Researcher: What is the target, and where is the site?

Modeller: It is TrkA, a protein of the bacterial Trk potassium uptake system. The site is a mostly helical surface that mixes hydrophobic and charged side chains. Every structure here, and every gain, loss or tie, is computed rather than measured.

Researcher: The target sequence is: MRIVFVGASELTITTARLLMDRGNEIIIIDSDKNKIEELSENLDCSFLHGDGSHPQILREADPKHTDILFCLTDNDQNNIIAALVGRTLGFKRVVLNIHEWEFENICLELGLEDIIIPSRTISRYLADMVAGVDILELSTVMKGEARFYTFTIDQEHTHQTIDDLELPDQARAIFFYRDGDFFLTEKDIKLQEGDELVLICHSEVLDKLKEKFSPSQTASNHNHDTQEQSSGKE

The starting minibinder, 84 residues long, is: MSETERQKIEVRAEIRQAQIDIGLYKRIKANIFARYIARNARLGSGRERRENKARYQYHDAVMNKILDTAYEVLEVLQERLRAL

A model of the two together, with the target as the first chain:
């Protein structure tokens, strides 16, 4: 894949090394020329010197032939602007991180769906450690044919119960998010537009679920790795 | 159809999308202001009102930067069309 990063942050550098090891073409955009010079000595990828929120610089990265734009600077405003400009210029997928949780709602209103909020995940993990909860990553407990499948409830499924969805026997609803709040599924819960429903299922029913609830599918699903950036609203 | 004519059609489509986006951003900016006014009416103390105003000003400044960039993109697209 061809992948462009805005901002030579530690997250960018770490992610870029992993992706290069997997054979991806990497371009890193940064406004600090000295940082680019230092990185170019130790990182075998392409660099663009410039402000990644500026249309001229993003256009030089060839948006229409780029698979993903990552906006991972330390500045939330610059990440939002770069993401919006990149979408307008034709990047197929745009992903940004934000550090201030208050920006999530603005990003969603702007149509930015691939949002990473690292502090939300880390803070929950730390709070659980204080409470003595032993936390396991889902990726470490998923084995064999077990898969998660998620979809957002639309107008078509509004006011339905879990039973009304007619899930395959090897799929079961576990929980959902509503306005960022966590709820376990119960038999009589009425689904609302915007609910994010999470299922556990056998891999053999994945195609059936995709046909029924999501006609499109990403080609990159080959393991348990998901690029879910929606953190939910509180 | 020539490559130049194909490029003109493509750029015109990009201009239309940029204009739609600007309209959306203006509506979001107006909604941020409306929410600020409604919250301000519920606050009882001057300190709370000052804090709410600072939050509004920060969000509004972000929307202003987004709009400035959107107009800059529109201008660049319009110049490209004229050069074709």
């Amino acid at each position: 894949m061809r992948i462009v990063f805005v901002g030579a942050s530690e997250l960018t550098i770490t992610t870029a090394r992993l992706l290069m090891d997997r054979g991806n073409e990497i371009i890193i955009i940064d406004s600090d020329k000295n940082k680019i010079e230092e990185l170019s000595e130790n990182l075998d990828c392409s660099f663009l010197h410039g402000d990644g929120s500026h249309p001229q610089i993003l256009r030089e990265a060839d948006p229409k032939h780029t698979d993903i734009l990552f906006c991972l600077t330390d500045n939330d405003q610059n990440n939002i602007i770069a993401a919006l400009v990149g979408r307008t210029l034709g990047f197929k997928r745009v992903v940004l991180n934000i550090h201030e949780w208050e920006f999530e709602n603005i990003c969603l209103e702007l149509g930015l769906e691939d949002i990473i909020i690292p502090s939300r995940t880390i803070s929950r993990y730390l709070a659980d450690m204080v409470a003595g909860v032993d936390i396991l990553e889902l990726s470490t407990v998923m084995k064999g044919e077990a898969r998660f499948y998620t979809f957002t409830i639309d107008q078509e499924h509004t006011h339905q119960t879990i039973d009304d969805l007619e899930l395959p026997d090897q799929a079961r609803a576990i929980f959902f998010y509503r306005d960022g709040d966590f709820f376990l599924t119960e038999k009589d819960i009425k689904l609302q537009e915007g609910d994010e429903l999470v299922l556990i299922c056998h891999s053999e029913v994945l195609d059936k679920l995709k046909e029924k609830f999501s006609p499109s599918q990403t080609a990159s699903n080959h393991n348990h790795d998901t690029q879910e950036q929606s953190s939910g609203k509180e | 159809m020539s490559e130049t004519e194909r490029q003109k059609i493509e750029v015109r489509a990009e201009i239309r999308q940029a204009q739609i986006d600007i309209g959306l951003y203006k509506r979001i900016k107006a909604n941020i202001f409306a929410r600020y006014i409604a919250r301000n009416a519920r606050l009882g103390s001057g300190r709370e009102r000052r804090e709410n105003k600072a939050r509004y000003q920060y969000h509004d400044a972000v929307m202003n930067k987004i709009l400035d960039t959107a107009y800059e993109v529109l201008e660049v697209l319009q110049e490209r069309l004229r050069a074709l």

Binder I28, in helix 1, rests against target E109 and L110. Is I28→R harmful or helpful to the complex?

Modeller: Harmful, by prediction, so the start remains the parent, our best design so far. The variant has no reliable pose, but a long, charged side chain probably suits L110 poorly, even with E109 nearby.

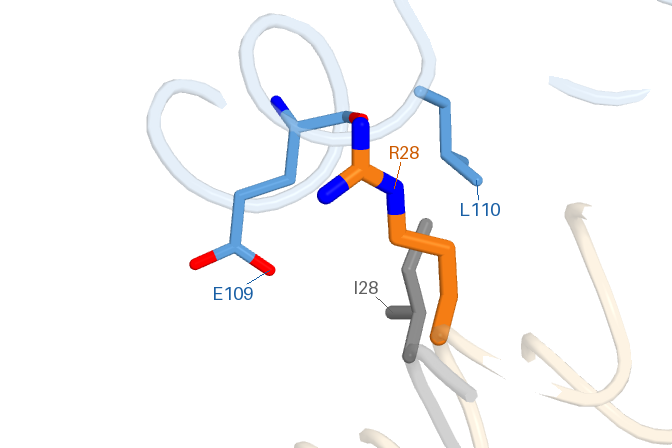
I28→R beside target E109 and L110, with the old side chain gray, the new one orange and target residues blue. These views use one predicted model apiece and draw its polar contacts as dashes; the text counts only contacts that most of the models share.

Researcher: Binder V62, in helix 2, touches target Q77 and F103. True or false: V62→L changes binding very little.

Modeller: False; predicted binding improves greatly, making this the parent. Leucine keeps both partners, while binder Y58 gains packing and a hydrogen bond with target E100, and binder I66 reaches target L110. The extra carbon likely fills space beside F103.

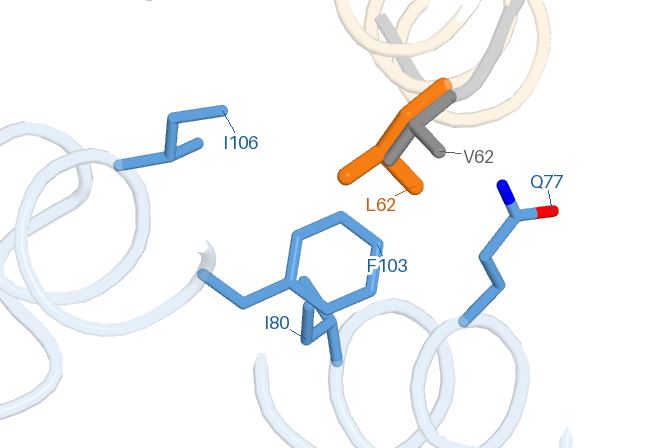
V62→L with target Q77, I80, F103 and I106.

Researcher: Binder E10, in helix 1, forms a salt bridge with target K64. Does the E10→W variant bind more tightly than the parent?

Modeller: No, predicted binding is essentially unchanged, and E10 stays. Tryptophan finds no lasting partner, which suggests this bridge contributes little.

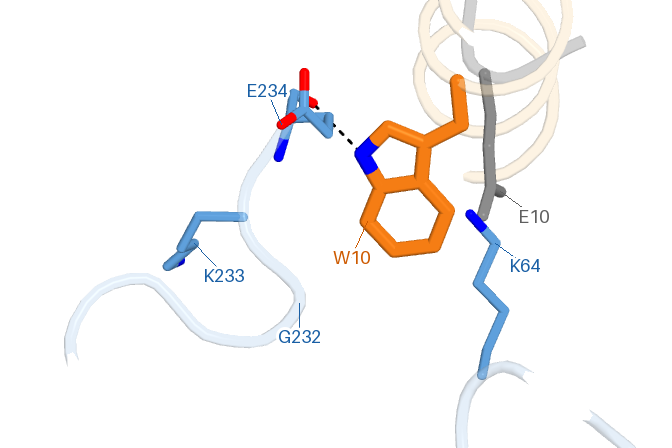
E10→W with target K64, G232, K233 and E234.

Researcher: Binder I66, in helix 2, lies against target L84 and L110. Does I66→Y help or harm?

Modeller: It harms predicted binding severely and is dropped. The variant cannot be placed with confidence; a bulky ring with a polar tip may not fit against those leucines.

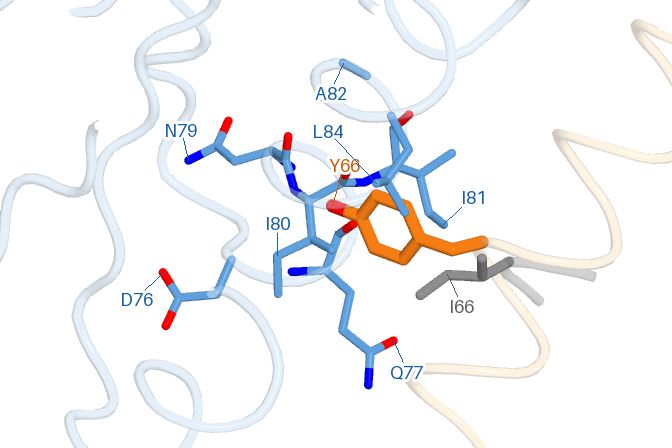
I66→Y laid onto the parent's pose, near target Q77, I80, I81 and L84.

Researcher: Binder Y25, in helix 1, also meets target L84 and L110. True or false: Y25→W makes little difference.

Modeller: False; modelled binding deteriorates, so tyrosine stays. Tryptophan touches the same leucines, and binder M63 gains contact with target L110, so the contacts don't explain the loss.

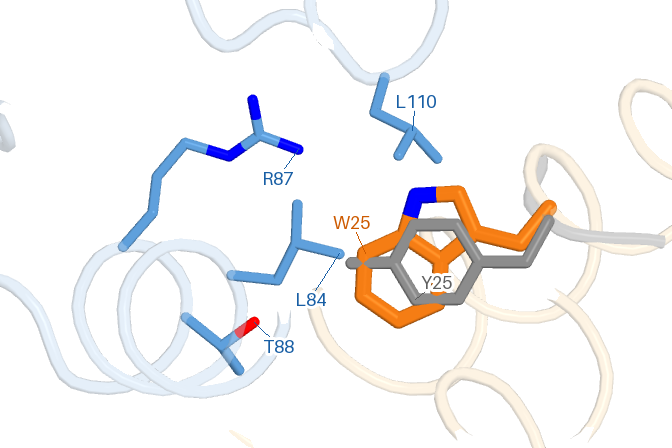
Y25→W near target L84, R87, T88 and L110, with the parent laid onto the new pose.

Researcher: Binder V76, in helix 2, has no consistent target contact. Does V76→M tighten binding?

Modeller: Yes, it is predicted to, and this becomes the parent. Methionine reaches target P55, R59 and L89. Its long, flexible side chain probably spans a gap that valine cannot.

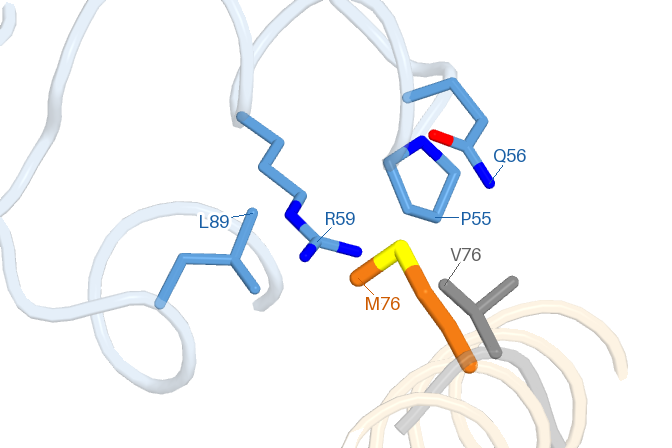
V76→M with target P55, Q56, R59 and L89.

Researcher: Binder A18, in helix 1, only grazes target T88. Is A18→S harmful or helpful?

Modeller: Neither; the computed effect is roughly neutral, and alanine stays. Serine makes no persistent target contact, so its hydroxyl seems to add nothing.

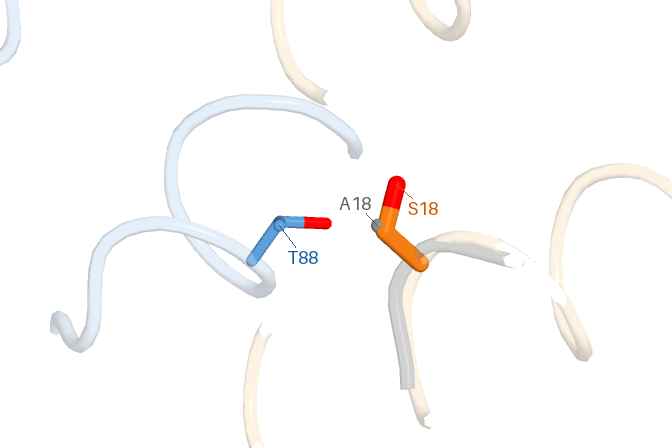
A18→S beside target T88.

Researcher: Binder Y58, in helix 2, leans on target E100 and F103 and hydrogen-bonds to E100. True or false: Y58→V changes binding very little.

Modeller: True, as modelled, so the parent stands. Valine loses E100 but keeps F103, suggesting that the E100 interaction is dispensable.

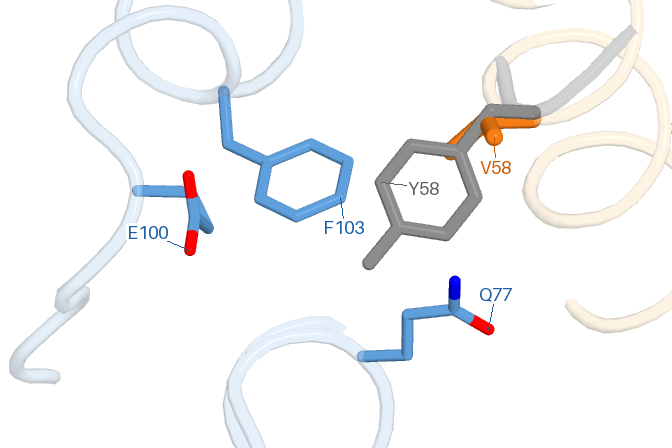
Y58→V with target Q77, E100 and F103.

Researcher: Binder L24, in helix 1, brushes target E109. Does the L24→K variant bind more tightly?

Modeller: No, expected binding is about the same, and leucine stays. Lysine sits near the similarly charged target R87, which may offset any attraction to E109.

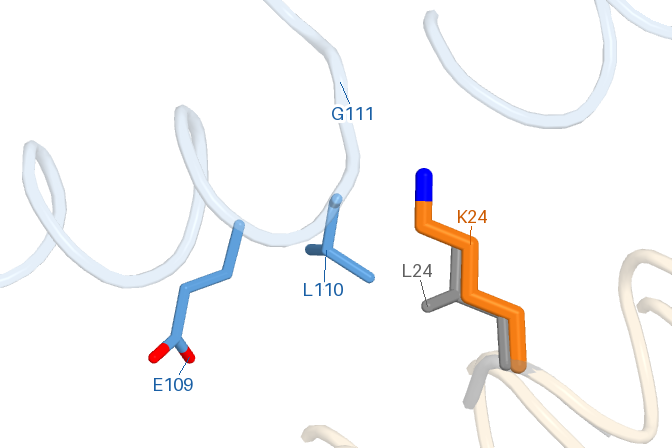
L24→K with target E109, L110 and G111.

Researcher: This round returns to binder I28, against target E109 and L110. Is I28→V harmful or helpful?

Modeller: Helpful in the predictions, and it is carried forward. Valine keeps both partners. Binder L24, I32 and M76 gain contacts with target L110, I106 and Q56 respectively, while binder I66 loses target L110 and binder V73 loses target T88. A smaller side chain that remains hydrophobic, unlike arginine, may let the helices settle better.

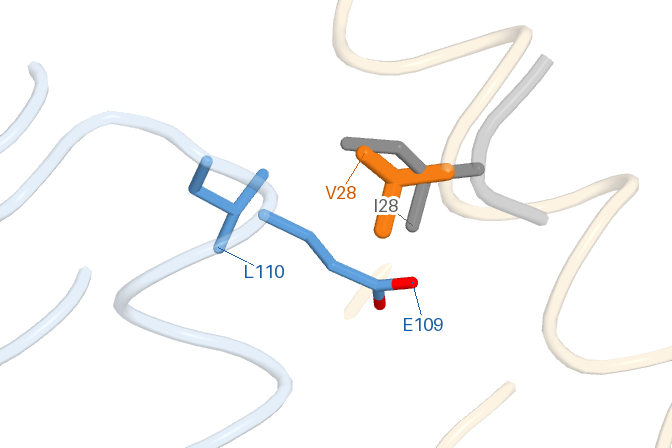
I28→V beside target E109 and L110.

Researcher: Binder V73, in helix 2, sits against target P55 and V85. True or false: V73→L has little effect.

Modeller: True; computed binding holds level, and valine stays. Leucine keeps P55 and exchanges V85 for target T88 and L89, apparently an even trade.

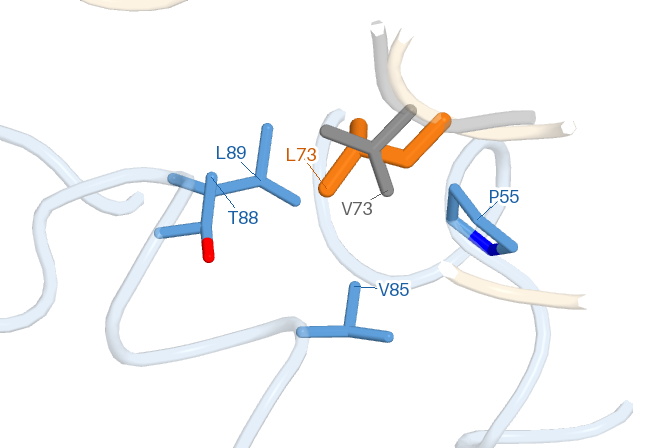
V73→L with target P55, V85, T88 and L89.

Researcher: Binder R80, in helix 2, lies close to target R59. Does the R80→E variant bind more tightly?

Modeller: Yes, predicted binding is tighter, and this is the new parent. Glutamate forms a salt bridge with R59, so the gain likely comes from turning repulsion into attraction.

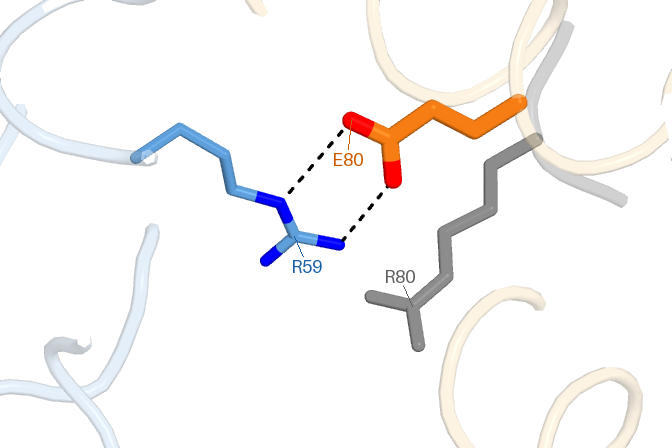
R80→E beside target R59.

Researcher: Binder K65, in helix 2, hydrogen-bonds to target Q77. Does K65→R harm or help?

Modeller: Neither, by prediction, so lysine stays. Arginine keeps that bond, adds one to target N78 and touches target I81. The added contacts don't explain the tie, though the cost of shedding water may cancel their benefit.

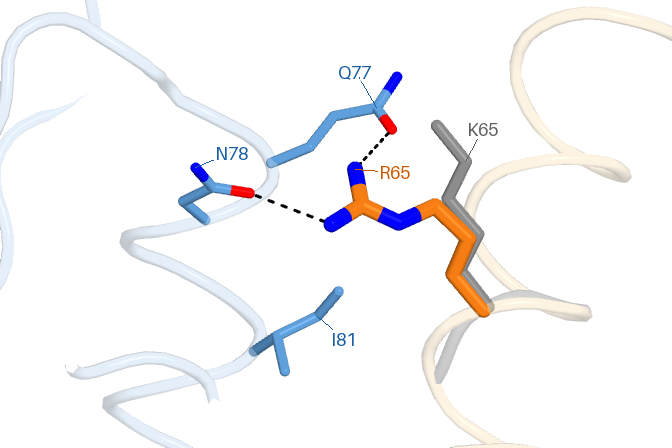
K65→R with target Q77, N78 and I81.

Researcher: Binder R55, in helix 2, makes a salt bridge with target E102. True or false: R55→A changes binding very little.

Modeller: True in the predictions, and the swap is not kept. Alanine has no stable hold on the target. The lost bridge may be worth little because water competes for both charges.

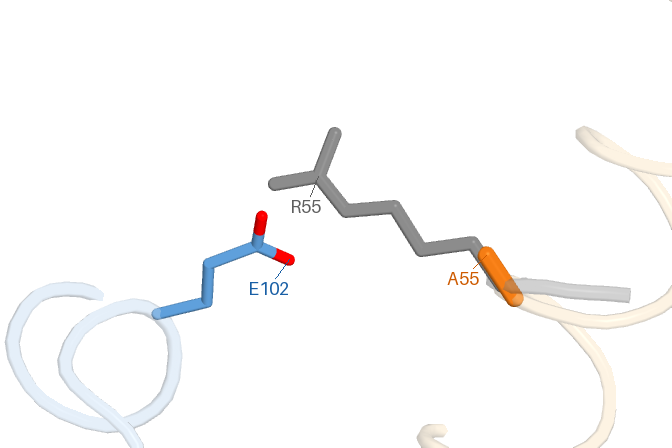
R55→A beside target E102.

Researcher: Binder V73 still touches target P55 and V85. Does the V73→F variant bind more tightly than the parent?

Modeller: No; modelled binding is weaker, so valine remains. Phenylalanine meets target P55, T88 and L89, as leucine does. Binder H59 gains target F103, but packing is lost between binder E14 and target K64, and between binder M76 and target R59. The rigid ring may shift the binder where leucine still fits.

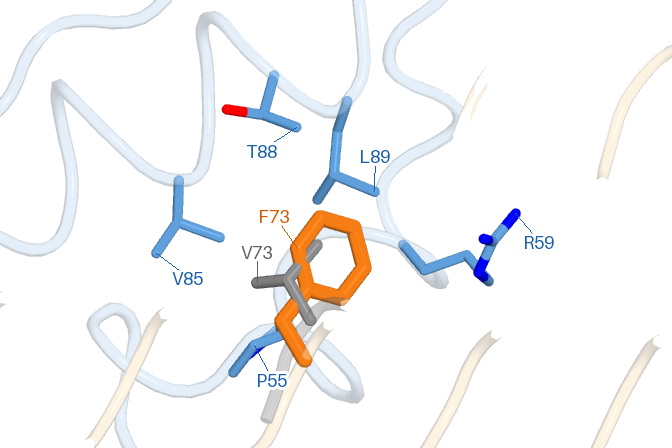
V73→F with target P55, R59, V85, T88 and L89.

Researcher: Which design is best overall?

Modeller: The one carrying I28→V/V62→L/V76→M/R80→E. It is predicted to bind far better than the start, with a confidently modelled interface. Its sequence is: MSETERQKIEVRAEIRQAQIDIGLYKRVKANIFARYIARNARLGSGRERRENKARYQYHDALMNKILDTAYEVLEMLQEELRAL

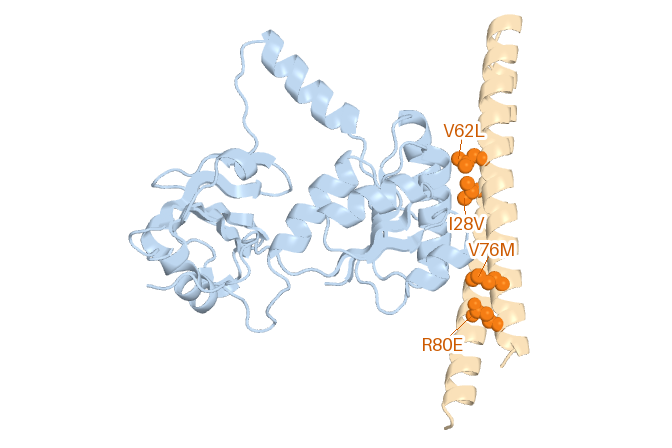
The final complex, with the target pale blue, the binder pale orange and the side chains that differ from the start as orange spheres.

Researcher: What does this target want from a binder?

Modeller: The predictions favor two helices presenting hydrophobic side chains of the right size. On helix 1, binder Y25 covers target L84 and L110, with a small valine at 28 beside L110. On helix 2, they favor leucine at 62 against target F103, isoleucine at 66 against L84, valine or leucine at 73 beside P55, and methionine at 76 reaching P55 and L89. Binder position 80 does better with glutamate facing target R59.

They disfavor arginine at binder positions 28 and 80, tryptophan at 25, phenylalanine at 73 and especially tyrosine at 66. The polar contacts of binder E10, R55 and Y58 each appear dispensable when removed singly, and extra hydrogen bonding at 65 brings no predicted gain. Close hydrophobic fit and an opposite charge near target R59 seem to matter most.